The binder covers a patch of a DUF3168 domain-containing protein from Hyphomicrobiales, where a helix runs into a proline-containing loop and a second helix lies nearby. This surface mixes hydrophobic side chains with polar groups capable of hydrogen bonding.

Target sequence: MPSIETQIWLALKGRVQALVLSPTLPIAWPNETYIPSPTQNYLRVTHVPNVNRRLFIGSTEPHQRIGLLQVDVFAKKNQDASVAAEIAGQVAAWFPTDLRLTYGTVAVRITKAPDVAQAIADDTHWLVPTSVEYECFA

The binder is an antibody Fv, with VH and VL each numbered sequentially rather than by an antibody scheme.

Starting design: VH: EVQLVESGGGLVQPGGSLRLSCAASGFTVRYYYMHWVRQAPGKGLEWVAAINAYNGNTYYADSVKGRFTISADTSKNTAYLQMNSLRAEDTAVYYCSRLTPESSENVWGQGTLVTVSS VL: DIQMTQSPSSLSASVGDRVTITCRASQDIDDFLAWYQQKPGKAPKLLIYSADKLRSGVPSRFSGSRSGTDFTLTISSLQPEDFATYYCQQLYNLPWTFGQGTKVEIK

Predicted starting complex, target first:
């Protein structure tokens, strides 16, 4: 059985893997090489564990483990602005408030509606950050 | 373990109706796309329909659009395919599946036979 | 709709042969292609996902590859249990269409 930290990541990863878009977008996973094409939309996933809050005095009692799943939408330039916004909206809808994701011994809960941030232009893509906040008691 | 069990197949006359069920266990249907795929005797696989059980969005192959309705009852963890105005070419084994683009864990049921014959 | 053109439609081979089956997509589908094995009276069994990734528990004699819109399933040394029908499926755009199938028969 993997560590608690690994189980949290695997629960979140599995949810991203289950997303259906049409067309399907490639995903840049953490610590995996991905070379984006300027002509291709894609998603970038970053796992940002944040804090573990001790809730009990027993050394083996669960902590509140809080973090962020960042799902950045990279849309190729020179498309209507609604393309990137729609992809980000579908990503946000895939992680509704109170969604519970289980893996092994952990249950990860999405704590609020994901934040879809203002689009940012980079060299080759139009980036829409989408932030998914979660908690897990483990 | 993740399982899909189809039921409701049988013999029906042209123009008739039939409802297929897909009972899921080991996962929550509400959070997945559920699919129906059919295979006519001696023929290849044909994708038929899909539903996003969370928001209710549905998708259909042109060959069945307007005649078939996919639905889900999340309280029973079950997907359905309502088939109306059946034709001889709808004769097939109907598979329920949970398909994801990048998952090694695509899941298929055993299939249920629908025969449309006078 | 994306058409998947699978070839050959059938082939005859002997145990130990190297077998190659191809699918061509009518448009770019990235790596979103699966290969299935199906035996009579059974549901399709996933062999390869994401074009070249072997599903857990599938023998290593199966492999997948991609060149542009051309996808290949290879069986390096055919075994008696490999006589079946094989299908590709694109998972890029709905409807997620299948190839026509390739029946692998005993020579």
């Amino acid at each position: 059985m993997p560590s608690i930290e690994t189980q949290i990541w695997l629960a979140l990863k599995g949810r991203v893997q289950a997303l259906v878009l049409s067309p399907t977008l490639p995903i840049a996973w953490p610590n995996e090489t991905y070379i984006p094409s300027p002509t291709q939309n894609y998603l970038r996933v970053t796992h940002v564990p944040n804090v573990n809050r001790r809730l009990f005095i027993g050394s083996t009692e669960p902590h509140q483990r809080i973090g962020l799943l960042q799902v950045d939408v990279f849309a190729k330039k020179n498309q209507d602005a609604s393309v990137a916004a729609e992809i980000a909206g579908q990503v946000a809808a895939w992680f509704p408030t109170d969604l519970r994701l289980t893996y092994g011994t952990v249950a990860v809960r999405i704590t609020k509606a994901p934040d879809v941030a203002q689009a940012i232009a980079d060299d080759t893509h139009w980036l829409v950050p989408t932030s998914v906040e979660y908690e897990c008691f483990a | 373990e993740v399982q899909l069990v189809e039921s409701g197949g049988g013999l029906v006359q042209p123009g008739g109706s039939l409802r297929l069920s897909c009972a899921a266990s080991g996962f929550t249907v509400r959070y997945y796309y559920m699919h129906w795929v059919r295979q006519a005797p001696g023929k290849g696989l044909e994708w038929v329909a899909a539903i996003n059980a969370y928001n209710g969005n549905t998708y259909y192959a042109d060959s069945v659009k307007g005649r078939f309705t996919i639905s889900a009852d999340t309280s029973k963890n079950t997907a359905y395919l309502q088939m109306n105005s059946l034709r001889a070419e709808d004769t097939a084994v109907y598979y329920c599946s949970r398909l994801t683009p990048e998952s090694s864990e695509n899941v298929w049921g055993q299939g249920t036979l629908v025969t449309v014959s006078s | 709709d994306i058409q998947m053109t699978q070839s050959p439609s059938s082939l005859s081979a002997s145990v130990g042969d190297r077998v190659t089956i191809t699918c061509r997509a009518s448009q770019d589908i990235d790596d979103f292609l699966a290969w299935y094995q199906q035996k009579p009276g059974k549901a399709p069994k996933l062999l390869i996902y994401s074009a070249d990734k072997l599903r857990s528990g599938v023998p290593s004699r199966f492999s997948g590859s991609r060149s542009g819109t051309d996808f290949t399933l290879t069986i390096s040394s055919l075994q008696p249990e490999d006589f079946a029908t094989y299908y590709c499926q694109q998972l890029y755009n709905l409807p997620w269409t299948f190839g026509q199938g390739t029946k692998v028969e005993i020579k």

Each step makes one mutation in the baseline, the best design so far. All structures and outcomes are computed, and none has been confirmed by experiment.

## Step 1: VL L91I

VL L91 sits in CDR-L3, and its contacts are unknown because the starting design cannot be placed reliably on the target. Is the L91I variant predicted to out-bind the baseline?

No, it falls short, and leucine stays. Isoleucine moves the side-chain branch closer to the backbone, but the variant's placement is also uncertain, so no contact explains the loss.

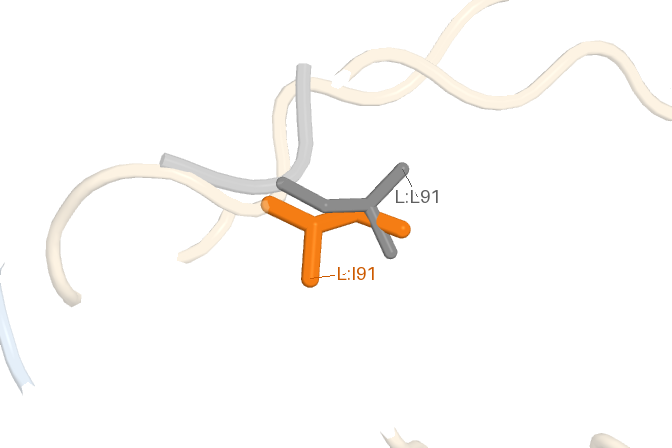
VL L91I is shown with the old side chain gray and the new one orange; target residues, blue in these close-ups, are too distant to be drawn here. Dashes in these pictures mark polar contacts in a single prediction; the text goes by what most predictions agree on, which may be fewer bonds.

## Step 2: VL N93S

VL N93, also in CDR-L3 and without known partners, trades its amide for a small hydroxyl side chain. What is the computed verdict on N93S?

It is unfavorable, with weaker predicted binding, so asparagine remains. No dependable binding mode emerges to show why.

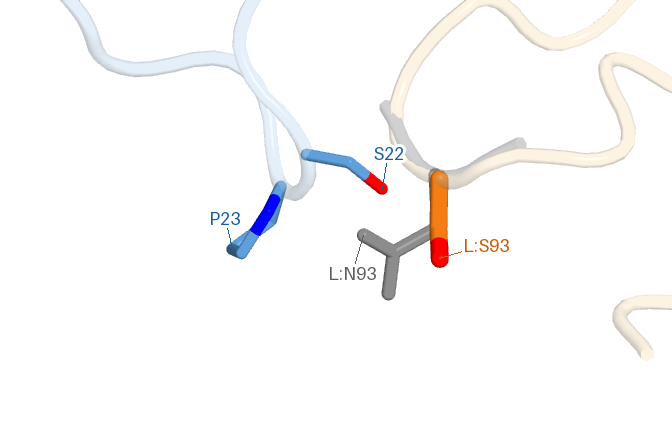
VL N93S is shown with target S22 and P23.

## Step 3: VH Y31R

VH Y31 in CDR-H1 has no assignable contacts, and arginine replaces its ring with a flexible, positively charged chain. Is Y31R expected to bind better than the baseline, worse, or the same?

Worse, and the mutation is set aside. The complex is still poorly defined, so blaming the lost ring or the added charge is only a guess.

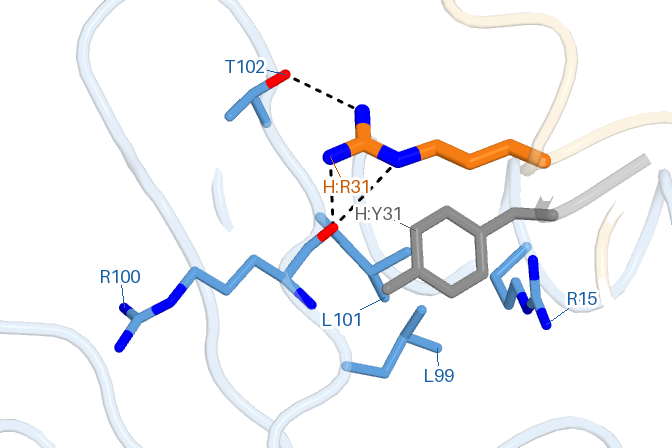
VH Y31R is shown with target R15, L99, R100, L101 and T102.

## Step 4: VH Y31F

The same VH tyrosine, its partners still unknown, now keeps its ring and loses its hydroxyl. What does Y31F do to the modelled interaction?

Nothing notable: the interaction holds, and the baseline keeps tyrosine. Placement remains uncertain, but together with Y31R this suggests that the ring matters more than the hydroxyl.

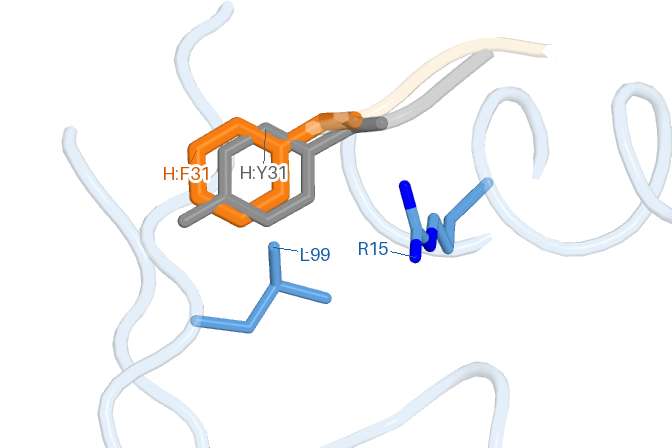
VH Y31F is shown with target R15 and L99.

## Step 5: VH Y54Q

VH Y54 in CDR-H2, likewise without established contacts, exchanges its aromatic ring for a flexible amide. Would dropping Y54Q from the panel mean missing a better predicted binder?

Yes, it is predicted to bind better, and it becomes the baseline. The Fv now takes a credible position, with VH Q54 hydrogen bonding to target R15 and the backbone of target A93 while resting against target P96. Glutamine can both donate and accept hydrogen bonds, which probably lets it bridge the two helices where a rigid ring fits less well.

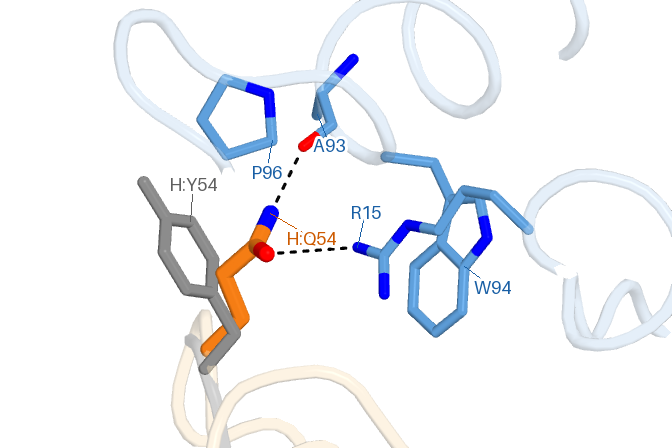
VH Y54Q is shown with target R15, A93, W94 and P96.

## Step 6: VL N93D

In this baseline, VL N93 hydrogen bonds to target S22 and lies against target P23. If N93D is introduced, is binding predicted to drop?

Yes, sharply, so asparagine stays. The Fv no longer has a reliable placement. Aspartate has nearly the same shape, which points to its negative charge or the missing amide donor as the likely cause.

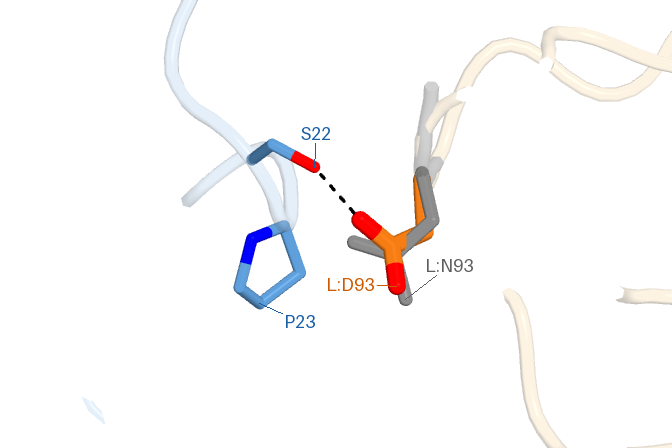
VL N93D is shown with target S22 and P23.

## Step 7: VL L94D

VL L94 in CDR-L3 hydrogen bonds through its backbone to target S22. Can the L94D variant out-bind the baseline in the prediction?

No, it falls far short and is discarded. Its position on the target becomes uncertain. Aspartate could make the same backbone bond, so that contact does not explain the loss; a charge may be costly where a hydrophobic side chain lies beside the target loop.

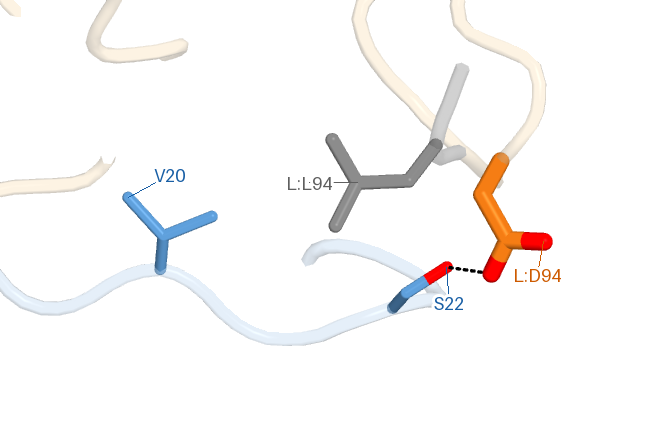
VL L94D is shown with target V20 and S22.

## Step 8: VH Y33S

VH Y33 in CDR-H1 rests against target V20 and W94, and serine removes its ring. What is the predicted verdict on Y33S?

It is strongly unfavorable, with much weaker computed binding, and the baseline is unchanged. No convincing complex remains. Serine is probably too small and polar to cover these hydrophobic residues.

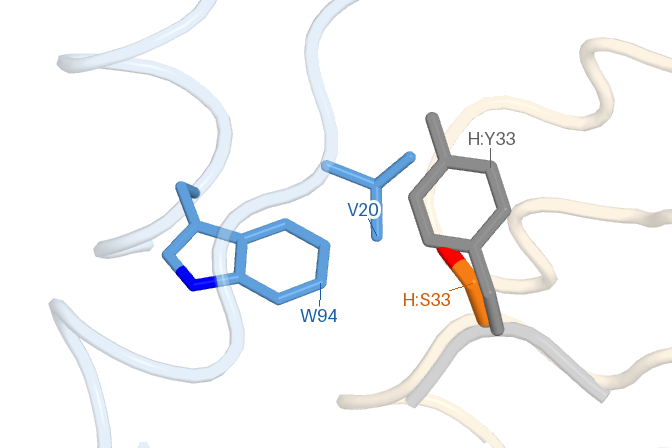
VH Y33S is shown with target V20 and W94.

## Step 9: VH Y33I

Here a branched, hydrophobic side chain replaces the VH Y33 ring that meets target V20 and W94. Is modelled binding better, worse, or the same with Y33I?

Far worse, so isoleucine is not kept. The Fv again lacks a settled position. Hydrophobicity alone appears insufficient, and the patch may need the reach and flat face of an aromatic ring.

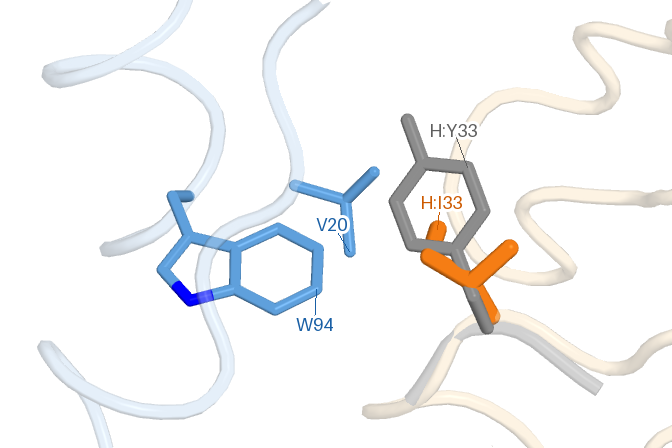
VH Y33I is shown with target V20 and W94.

## Step 10: VL N93H

VL N93, which bonds to target S22 and touches target P23, gives way to a larger polar ring. What does N93H do to the predicted interaction?

It probably loosens it, and asparagine is retained. Histidine preserves both contacts, and VL Y92 gains packing against target T24, so the contacts do not explain a decline. With serine and aspartate also faring worse, asparagine's size and neutral amide seem the best match among those tried.

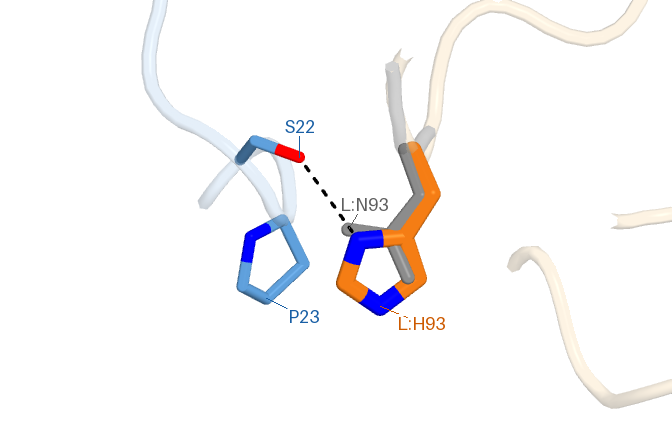
VL N93H is shown with target S22 and P23.

## Step 11: VL Y92F

VL Y92 in CDR-L3 leans on target P23, and its backbone hydrogen bonds to both the backbone and side chain of target T24. Would leaving out Y92F, which removes the hydroxyl, mean missing a better predicted binder?

No, predicted binding declines steeply, and tyrosine stays. The variant cannot be positioned with confidence. The baseline's contacts leave this unexplained, since phenylalanine retains both the ring and the backbone groups.

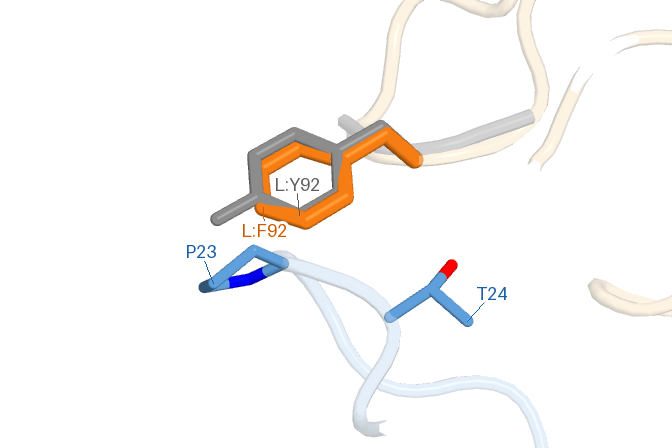
VL Y92F, laid onto the baseline's pose, is shown with target P23 and T24.

## Step 12: VL F32M

VL F32 in CDR-L1 lies across target T24, L25 and P26. Suppose F32M puts a flexible, sulfur-containing chain there: is binding predicted to drop?

Yes, by a large margin, so phenylalanine remains. A well-defined complex is lost. A broad, rigid ring probably supports this stretch of loop better than slender methionine can.

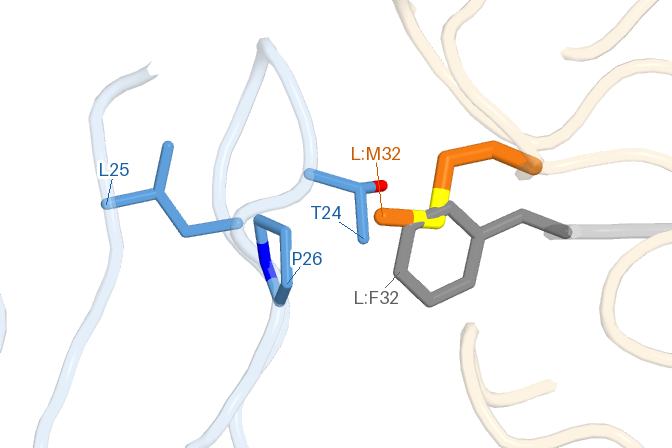
VL F32M is shown with target T24, L25 and P26.

## Step 13: VH Y33F

VH Y33, in contact with target V20 and W94, loses its hydroxyl. Is the Y33F variant expected to out-bind the baseline?

Yes, it is, and Y33F joins VH Y54Q in the baseline. Phenylalanine touches the same target residues. Given the results for serine and isoleucine, the ring seems to be the essential part, while the hydroxyl may be a liability against this hydrophobic patch.

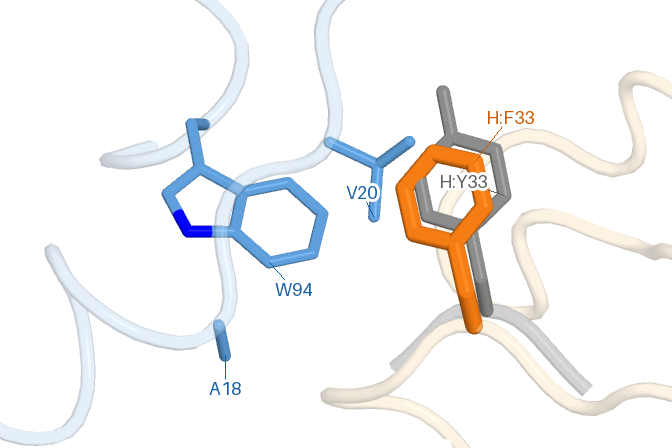
VH Y33F is shown with target A18, V20 and W94.

## Step 14: VH E102Y

VH E102 in CDR-H3 only grazes target L25, P26, I27 and W29, and tyrosine replaces its charged side chain with an aromatic one. What is the computed verdict on E102Y?

It is favorable, with stronger predicted binding, and the mutation is carried forward. VH Y102 settles against target Q17, T24 and I27 and hydrogen bonds to the backbone of target L25. Nearby, VH T100 gains a hydrogen bond to the backbone of target Q17 but loses its packing with target A18, while VL L94 gains packing against target S22. Tyrosine probably fills this partly hydrophobic site better than glutamate while still offering a polar group.

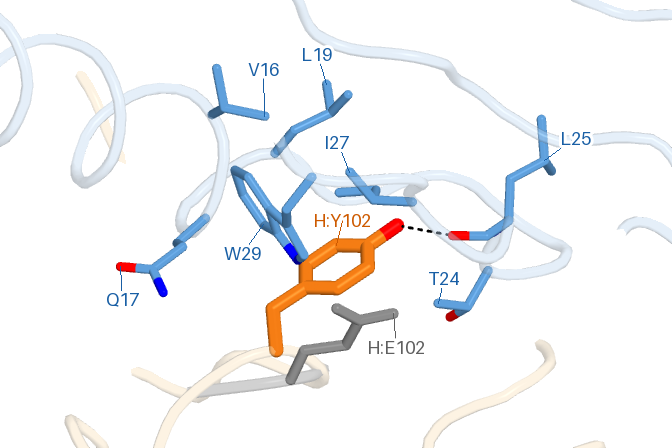
VH E102Y is shown with target V16, Q17, L19, T24, L25, I27 and W29.

## The resulting design

The best design combines VH Y33F, Y54Q and E102Y with an unchanged VL. It is predicted to bind far better than the start, with moderate confidence in the modelled interface.

Final design: VH: EVQLVESGGGLVQPGGSLRLSCAASGFTVRYYFMHWVRQAPGKGLEWVAAINAQNGNTYYADSVKGRFTISADTSKNTAYLQMNSLRAEDTAVYYCSRLTPYSSENVWGQGTLVTVSS VL: DIQMTQSPSSLSASVGDRVTITCRASQDIDDFLAWYQQKPGKAPKLLIYSADKLRSGVPSRFSGSRSGTDFTLTISSLQPEDFATYYCQQLYNLPWTFGQGTKVEIK

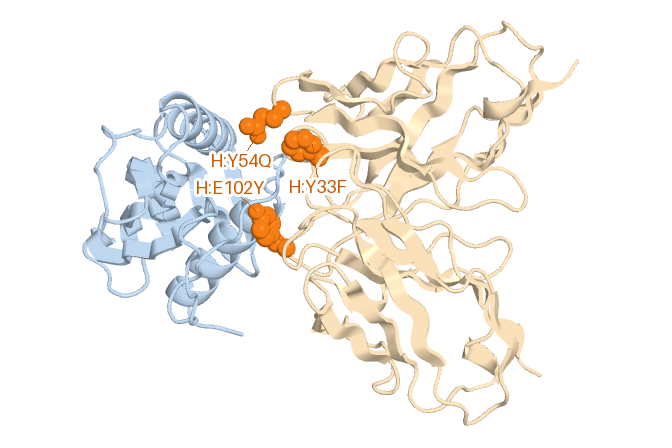
The whole complex is shown with the target pale blue, the binder pale orange and the side chains that differ from the start as orange spheres.

## What this target wants

The predictions favor aromatic rings over the target's hydrophobic surfaces: phenylalanine at VH 33 against target V20 and W94, phenylalanine at VL 32 across target T24 to P26, and tyrosine at VH 102, where packing combines with a bond to the target backbone. They favor neutral amides at the polar contacts, with VH Q54 linking target R15 and A93, and VL N93 meeting target S22. CDR-L3 also holds target S22 and T24 through its backbone, and it fares best with VL L91, Y92 and L94 intact.

The predictions argue against aspartate at VL 93 or 94, and against the nonaromatic replacements tried at VH 31, VH 33 and VL 32. Tyrosine hydroxyls need judging site by site, since removing one improves predicted binding at VH 33, changes little at VH 31 in the starting design, and weakens it greatly at VL 92.